# Side-chain changes in a nanobody designed against archaeal prefoldin subunit beta

The target is prefoldin subunit beta from Archaea, with the sequence: MEKISKELQEKIQHLQILEQNLQNLLMQKQAFQFELNETENALAEVKKTKEDIFKLVGSIMLKASKEEIEQELSQKKDILSLRTKSIEKQESQIREATEKLREEVLKKIK

The starting binder is a nanobody (VHH), with the sequence: QVQLVESGGGLVQAGGSLRLSCAASGSISSFSTMGWYRQAPGKQRELVAAISFRGRTNYADSVKGRFTLSRDNAKNTVYLQMNSLKPEDTAVYYCNVISEPQYWGQGTQVTVSS

A model of the two together, with the target as the first chain:
């Protein structure tokens, strides 16, 4: 069994950090997708309804403008969509860095 | 800015129950989704349960049927009722506002003894 150099130990630790970052990103993506779906469903319901819309402000229910609620939900949808795309870009970058570092580690083992 | 305070953890025997609370404050949208996460020693943080602003819930398979998530929007608080607890449920439990994923509280420790 060959001795593990300091350089190899640092690369292995870096791989572990990259894998942890990847898992955190995937967890965030899962959560964003759930809220995005709920936001899209709410927006569709608001656009179709002819009934009055009420918004909870603290403990008080207030009648809300349909247009204001639609704008708020649309902005939230756009933000969640952009954050999901940003996570996907970061995921791709981490996967590429992990693969490169894994190759470097394999070279050092030989 | 969002502040999250988890509470209600403790030591419980297997088969027991605990109720966790998360008080959220600060600039939180009326259309927020709240999630509970847990992290056991040496493991990755995982999503346990989420509740949307519409009241829809989603659970990890490992807790489905045993955990119930609810929210009180007037108090800006979510509750996680944990029944039939198992040793593998031992972890630090965290809540989070999903649209503000950068904010975390200190968490609350849940320890389930066999």
């Amino acid at each position: 069994m060959e001795k593990i150099s300091k350089e190899l130990q640092e690369k292995i630790q870096h791989l572990q950090i990259l894998e942890q970052n990847l898992q955190n990103l995937l967890m965030q993506k899962q959560a964003f997708q759930f809220e995005l779906n709920e936001t899209e469903n709410a927006l569709a319901e608001v656009k179709k309804t002819k009934e009055d819309i009420f918004k909870l402000v603290g403990s008080i229910m207030l009648k809300a403008s349909k247009e204001e609620i639609e704008q708020e939900l649309s902005q939230k949808k756009d933000i969640l969509s952009l954050r999901t795309k940003s996570i996907e870009k970061q995921e791709s970058q981490i996967r590429e860095a992990t693969e490169k570092l894994r190759e470097e580690v394999l070279k050092k083992i030989k | 800015q969002v502040q999250l305070v988890e509470s209600g953890g403790g030591l419980v025997q297997a088969g027991g129950s605990l109720r966790l609370s998360c008080a959220a404050s600060g600039s939180i949208s009326s259309f927020s989704t709240m999630g509970w996460y847990r992290q056991a020693p040496g493991k990755q943080r995982e999503l346990v349960a989420a509740i949307s602003f519409r009241g829809r819930t989603n659970y990890a398979d490992s807790v489905k049927g045993r955990f119930t998530l609810s929210r009180d929007n007037a108090k800006n608080t979510v509750y996680l009722q944990m029944n039939s607890l198992k040793p593998e449920d031992t972890a630090v439990y965290y809540c989070n506002v999903i649209s503000e994923p950068q904010y975390w509280g200190q968490g609350t420790q849940v320890t389930v003894s066999s």

The site is mostly helical. Target residues Q23 to A42 present the hydrophobic M27, F32 and F34 beside the acidic E35 and E38, while a second helical stretch runs from I69 to R83, and a strand contributes L56. Numbering is sequential along each chain and follows no antibody scheme. Every structure and every verdict on binding comes from a computed interface, not a measurement. Each variant is made from the reference, the best design so far, and compared with it.

1. With I to Q at position 51 in CDR2 and I to V at position 98 in CDR3, predicted affinity rises. Binder I51 only grazes target F34, and Q51 makes no lasting contact. V98 keeps target F32 and E35 but gives up A31. Elsewhere, binder S30 gains a hydrogen bond to the backbone of target L56, binder T33 one to target E35, and binder R56 a salt bridge to target E38, while binder S99 loses its bond to target K76. The new polar contacts may explain the gain, though neither change can be credited alone. Both enter the reference.

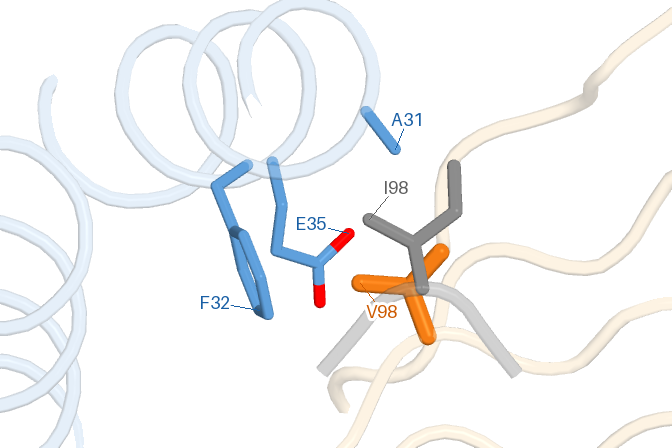
I to V at position 98, with the old side chain gray, the new one orange, and target A31, F32 and E35 blue. Dashes in these pictures mark polar contacts in a single prediction; some don't hold up in repeat predictions, and the text doesn't count them.

2. For S to A at position 52 in CDR2 with V to Y at position 98, predicted affinity is severely compromised. In the reference, S52 lies against target F34 and hydrogen-bonds to target E38. Alanine lacks the hydroxyl, and tyrosine may crowd target F32 and E35, but the variant cannot be placed reliably, so both explanations are inferences.

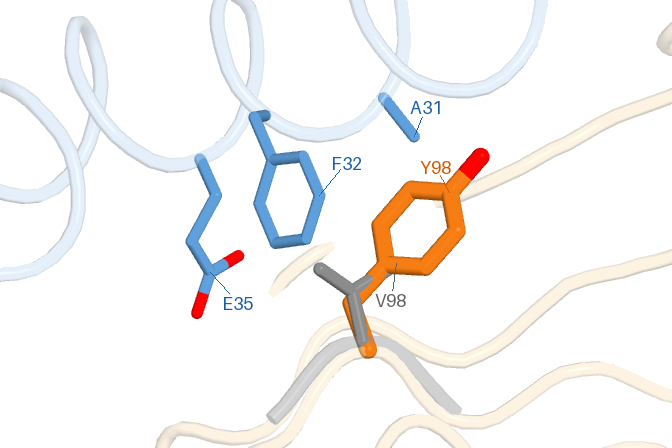
V to Y at position 98, laid onto the earlier pose beside target A31, F32 and E35.

3. After F to M at position 53 in CDR2 and Q to H at position 102 in CDR3, the binder shows a large predicted loss in affinity. F53 rests on target E38, T39 and A42, whereas Q102 only brushes target Q28 and A31. No dependable pose emerges. Losing the aromatic ring is a plausible cause, although the two changes are not separated.

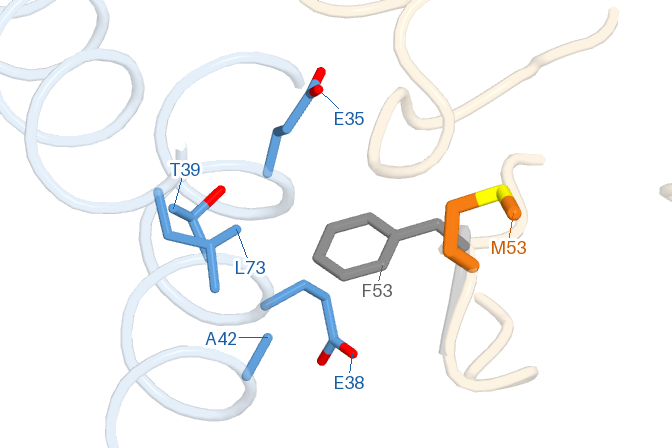
F to M at position 53, among target E35, E38, T39, A42 and L73.

4. Should the binder carry R to L at position 54 in CDR2, its affinity is expected to fall sharply. R54 lies along target E38, N41 and A42 and forms a salt bridge with E38. Leucine has neither the charge nor the reach, which may be why the variant finds no convincing placement.

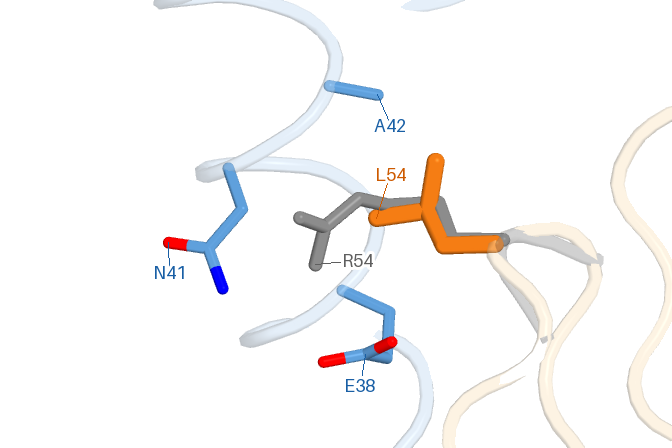
R to L at position 54, beside target E38, N41 and A42.

5. For S to P at position 30 with F to V at position 31, both in CDR1, modelled affinity is greatly reduced. F31 sits against target I69, E72, L73 and K76, and its backbone bonds to K76. Valine would cover less of this patch, and proline could disrupt the bond from binder S30 to target L56. The variant's own pose is uncertain.

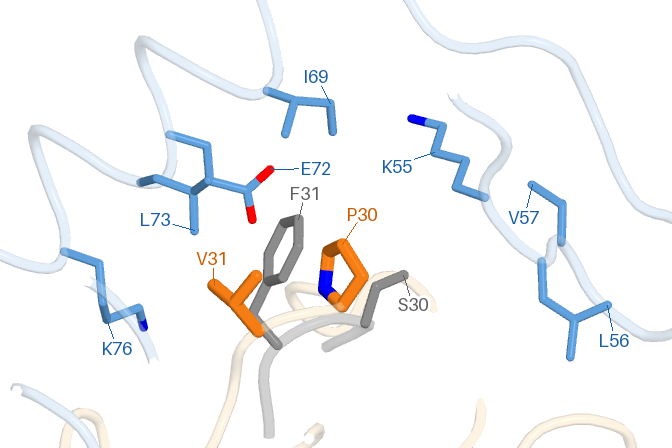
S to P at position 30 and F to V at position 31, near target L56, I69, E72, L73 and K76.

6. After F to D at position 31 and V to P at position 98, predicted affinity lies far below the reference, with no reliable pose. Aspartate would bring a negative charge to a largely nonpolar patch beside target E72, and proline may distort CDR3 where valine meets target F32 and E35. Either could be responsible.

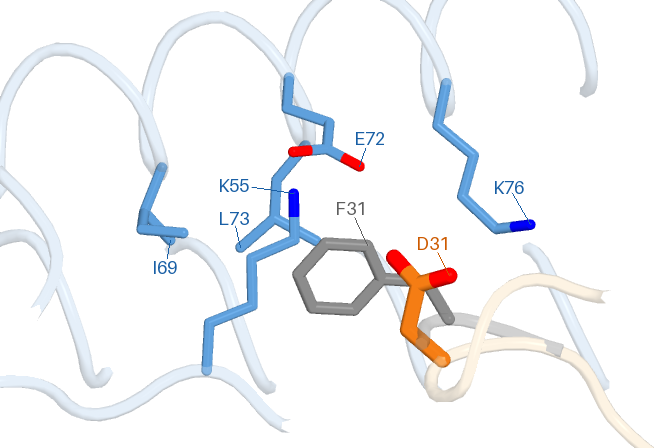
F to D at position 31, laid onto the earlier pose near target I69, E72, L73 and K76.

7. With V to H at position 98, affinity is predicted to hold about steady. Histidine keeps target F32 and trades contact with E35 for A31. Binder T33 loses its backbone bond to target E35, and binder W104 leaves target M27. The position evidently accommodates a ring of this size without benefit, and the reference keeps valine.

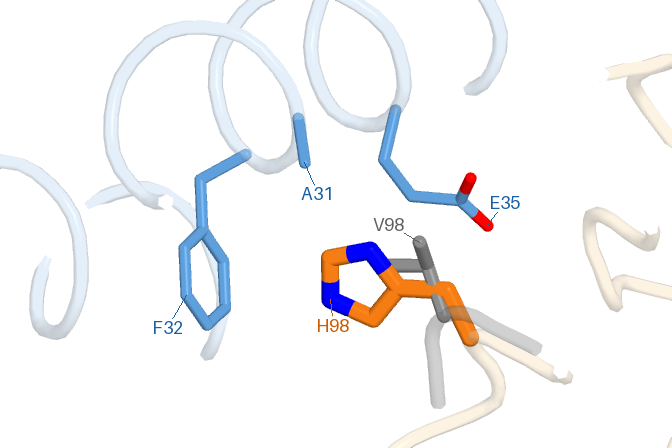
V to H at position 98, beside target A31, F32 and E35.

8. For R to M at position 56 in CDR2, predicted affinity is essentially unaltered. Methionine preserves arginine's contact with target F34 and E38 but cannot form its salt bridge to E38. A long side chain covering this surface therefore seems to matter more than the charge. The reference retains R56.

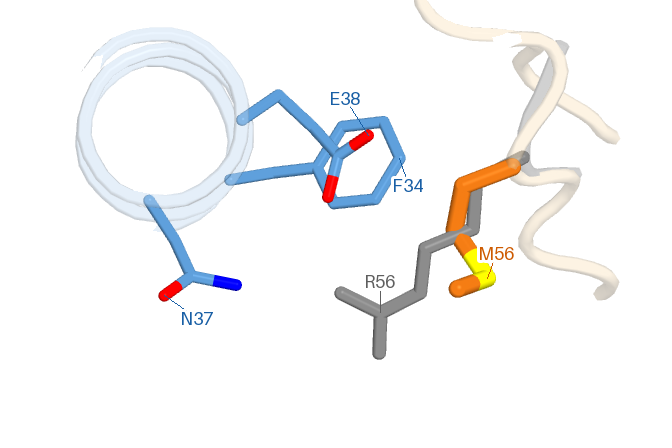
R to M at position 56, beside target F34, N37 and E38.

9. After S to A at position 32 in CDR1, the binder shows a predicted loss in affinity. Serine only skims target E35, and alanine skims E35 and K76. The backbone bond from binder T33 to target E35 disappears, but variant 7 loses it without penalty, so the contacts do not readily explain the result.

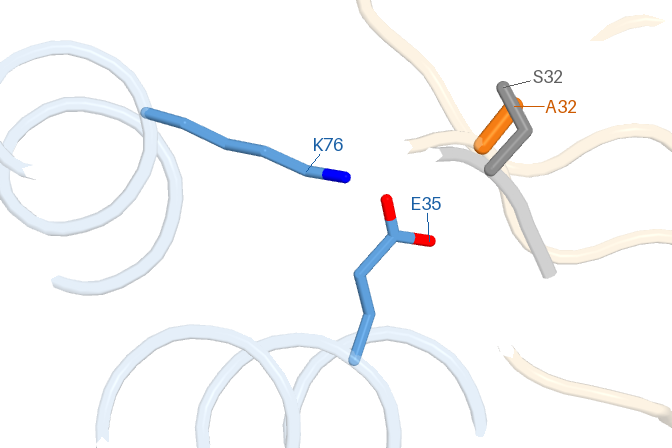
S to A at position 32, near target E35 and K76.

10. Should the binder carry R to T at position 54, its computed affinity falls steeply. Threonine hydrogen-bonds to target E38, but the salt bridge and arginine's packing along target E38, N41 and A42 are gone. A short polar group apparently replaces arginine no better than a hydrophobic one.

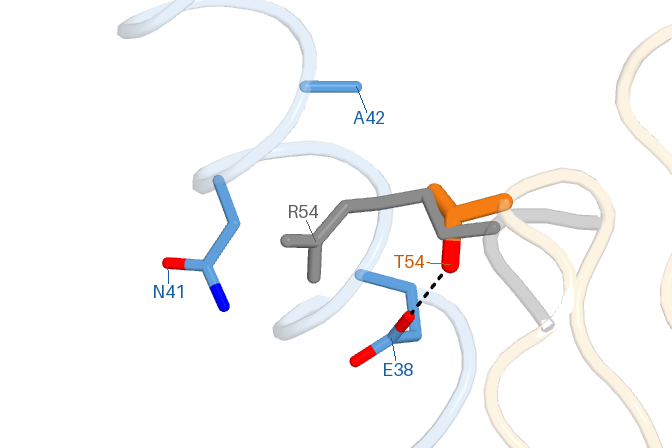
R to T at position 54, beside target E38, N41 and A42.

11. For E to A at position 100 in CDR3, predicted affinity is improved. Glutamate contacts target I79 and forms a salt bridge with target R83, while alanine keeps I79 and bonds to R83 through its backbone. Binder F53 also gains contact with target E35, as binder T33 loses its backbone bond there. The salt bridge may have returned less than it cost to desolvate and immobilize the glutamate. A100 joins the reference.

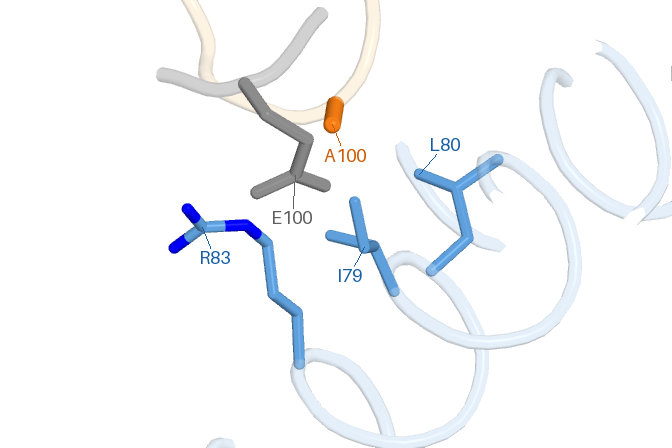
E to A at position 100, with the old binder laid onto the new pose beside target I79, L80 and R83.

12. After F to I at position 53, the binder shows a large predicted loss in affinity. The reference's ring spans target E35, E38, T39 and A42, whereas the variant has no trustworthy pose. Hydrophobicity alone seems insufficient, perhaps because branched isoleucine cannot offer the helix a broad, flat face.

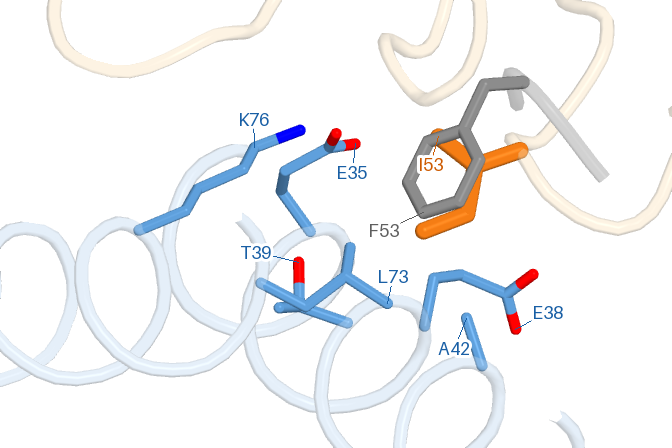
F to I at position 53, among target E35, E38, T39 and A42.

13. With S to Y at position 52 and V to D at position 98, affinity is expected to drop heavily, and the binding geometry is unresolved. Tyrosine is probably too large where serine fits against target F34 and E38. Aspartate would put a negative charge where valine touches target F32 and the acidic E35. Their separate effects are unknown.

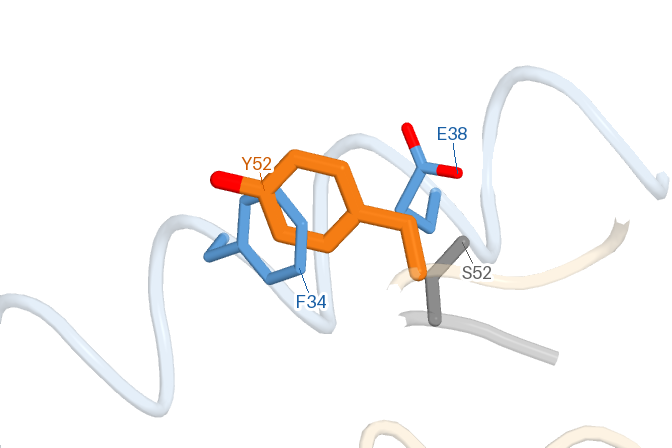
S to Y at position 52, laid onto the earlier pose beside target F34 and E38.

14. For N to Q at position 58 in CDR2 with P to R at position 101 in CDR3, modelled affinity is improved. Glutamine rests on target F34, as asparagine does. Proline has only marginal contact with target F32 and R83, and arginine brings a like charge close to R83, which would ordinarily be unfavorable. The contacts do not account for the gain. Both changes pass into the reference.

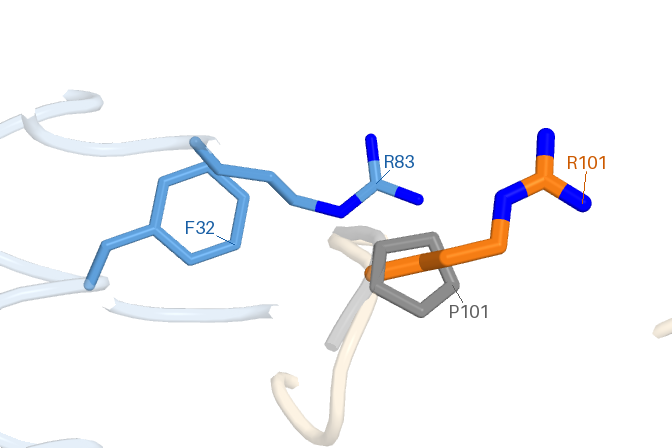
P to R at position 101, near target F32 and R83.

15. After F to G at position 53, predicted affinity is far lower than in the reference. Glycine keeps none of the ring's contacts with target E35, E38, T39 and A42. Binder F31 also loses packing against target K76, and binder R54 against target E38, suggesting that the ring helps seat other residues. Contacts gained by binder T33 and V98 do not compensate.

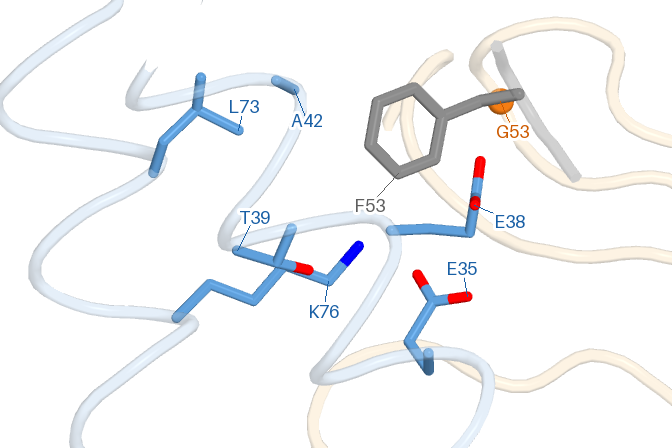
F to G at position 53, among target E35, E38, T39 and A42.

16. Should the binder carry R to K at position 54, its affinity is predicted to fall. Lysine still touches target E38 and A42, but loses N41 and moves the salt bridge from target E38 to E45. The loss is milder than with leucine or threonine, suggesting that positive charge supplies part of arginine's value and its shape the rest.

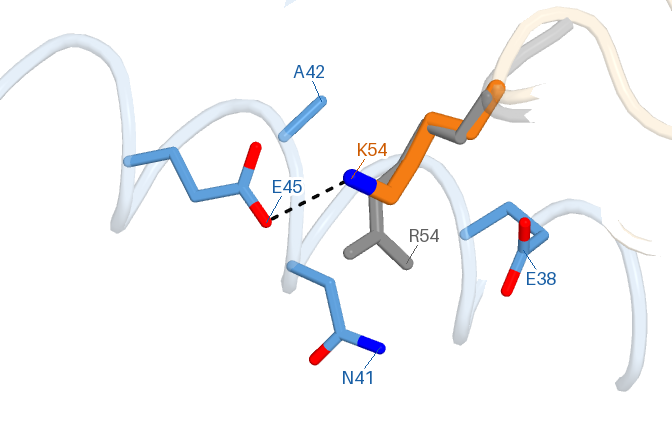
R to K at position 54, beside target E38, N41, A42 and E45.

The best design is variant 14, which carries Q51, Q58, V98, A100 and R101 and is predicted to bind far better than the start, with a confidently modelled interface. Its sequence is: QVQLVESGGGLVQAGGSLRLSCAASGSISSFSTMGWYRQAPGKQRELVAAQSFRGRTQYADSVKGRFTLSRDNAKNTVYLQMNSLKPEDTAVYYCNVVSARQYWGQGTQVTVSS

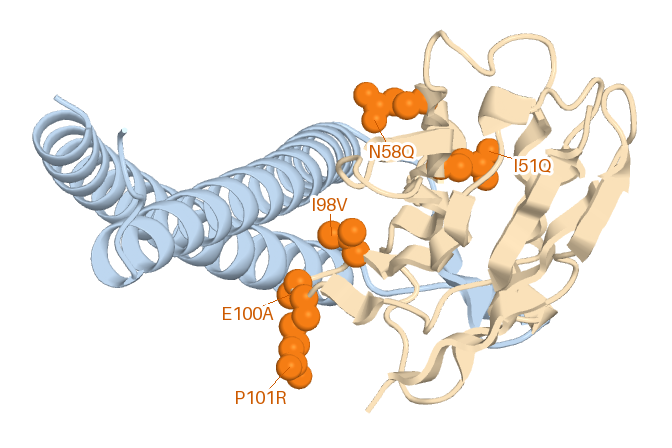
The final complex, with the target pale blue, the binder pale orange, and side chains that differ from the start as orange spheres.

Against this target, the predictions favor a CDR2 built around target E38, with the aromatic ring of binder F53 against the helix and binder R54 supplying both reach and a salt bridge. They also support keeping binder F31 on the patch at target I69 and L73, and a small hydroxyl side chain at position 52, although that evidence comes only from paired changes. Serine is preferred to alanine at binder position 32, and alanine to glutamate at 100. Position 56 tolerates methionine and position 98 histidine, while Q51 with V98 and Q58 with R101 are supported only as pairs. The clearest things to avoid are removing the ring at 53 and replacing the arginine at 54, even with lysine.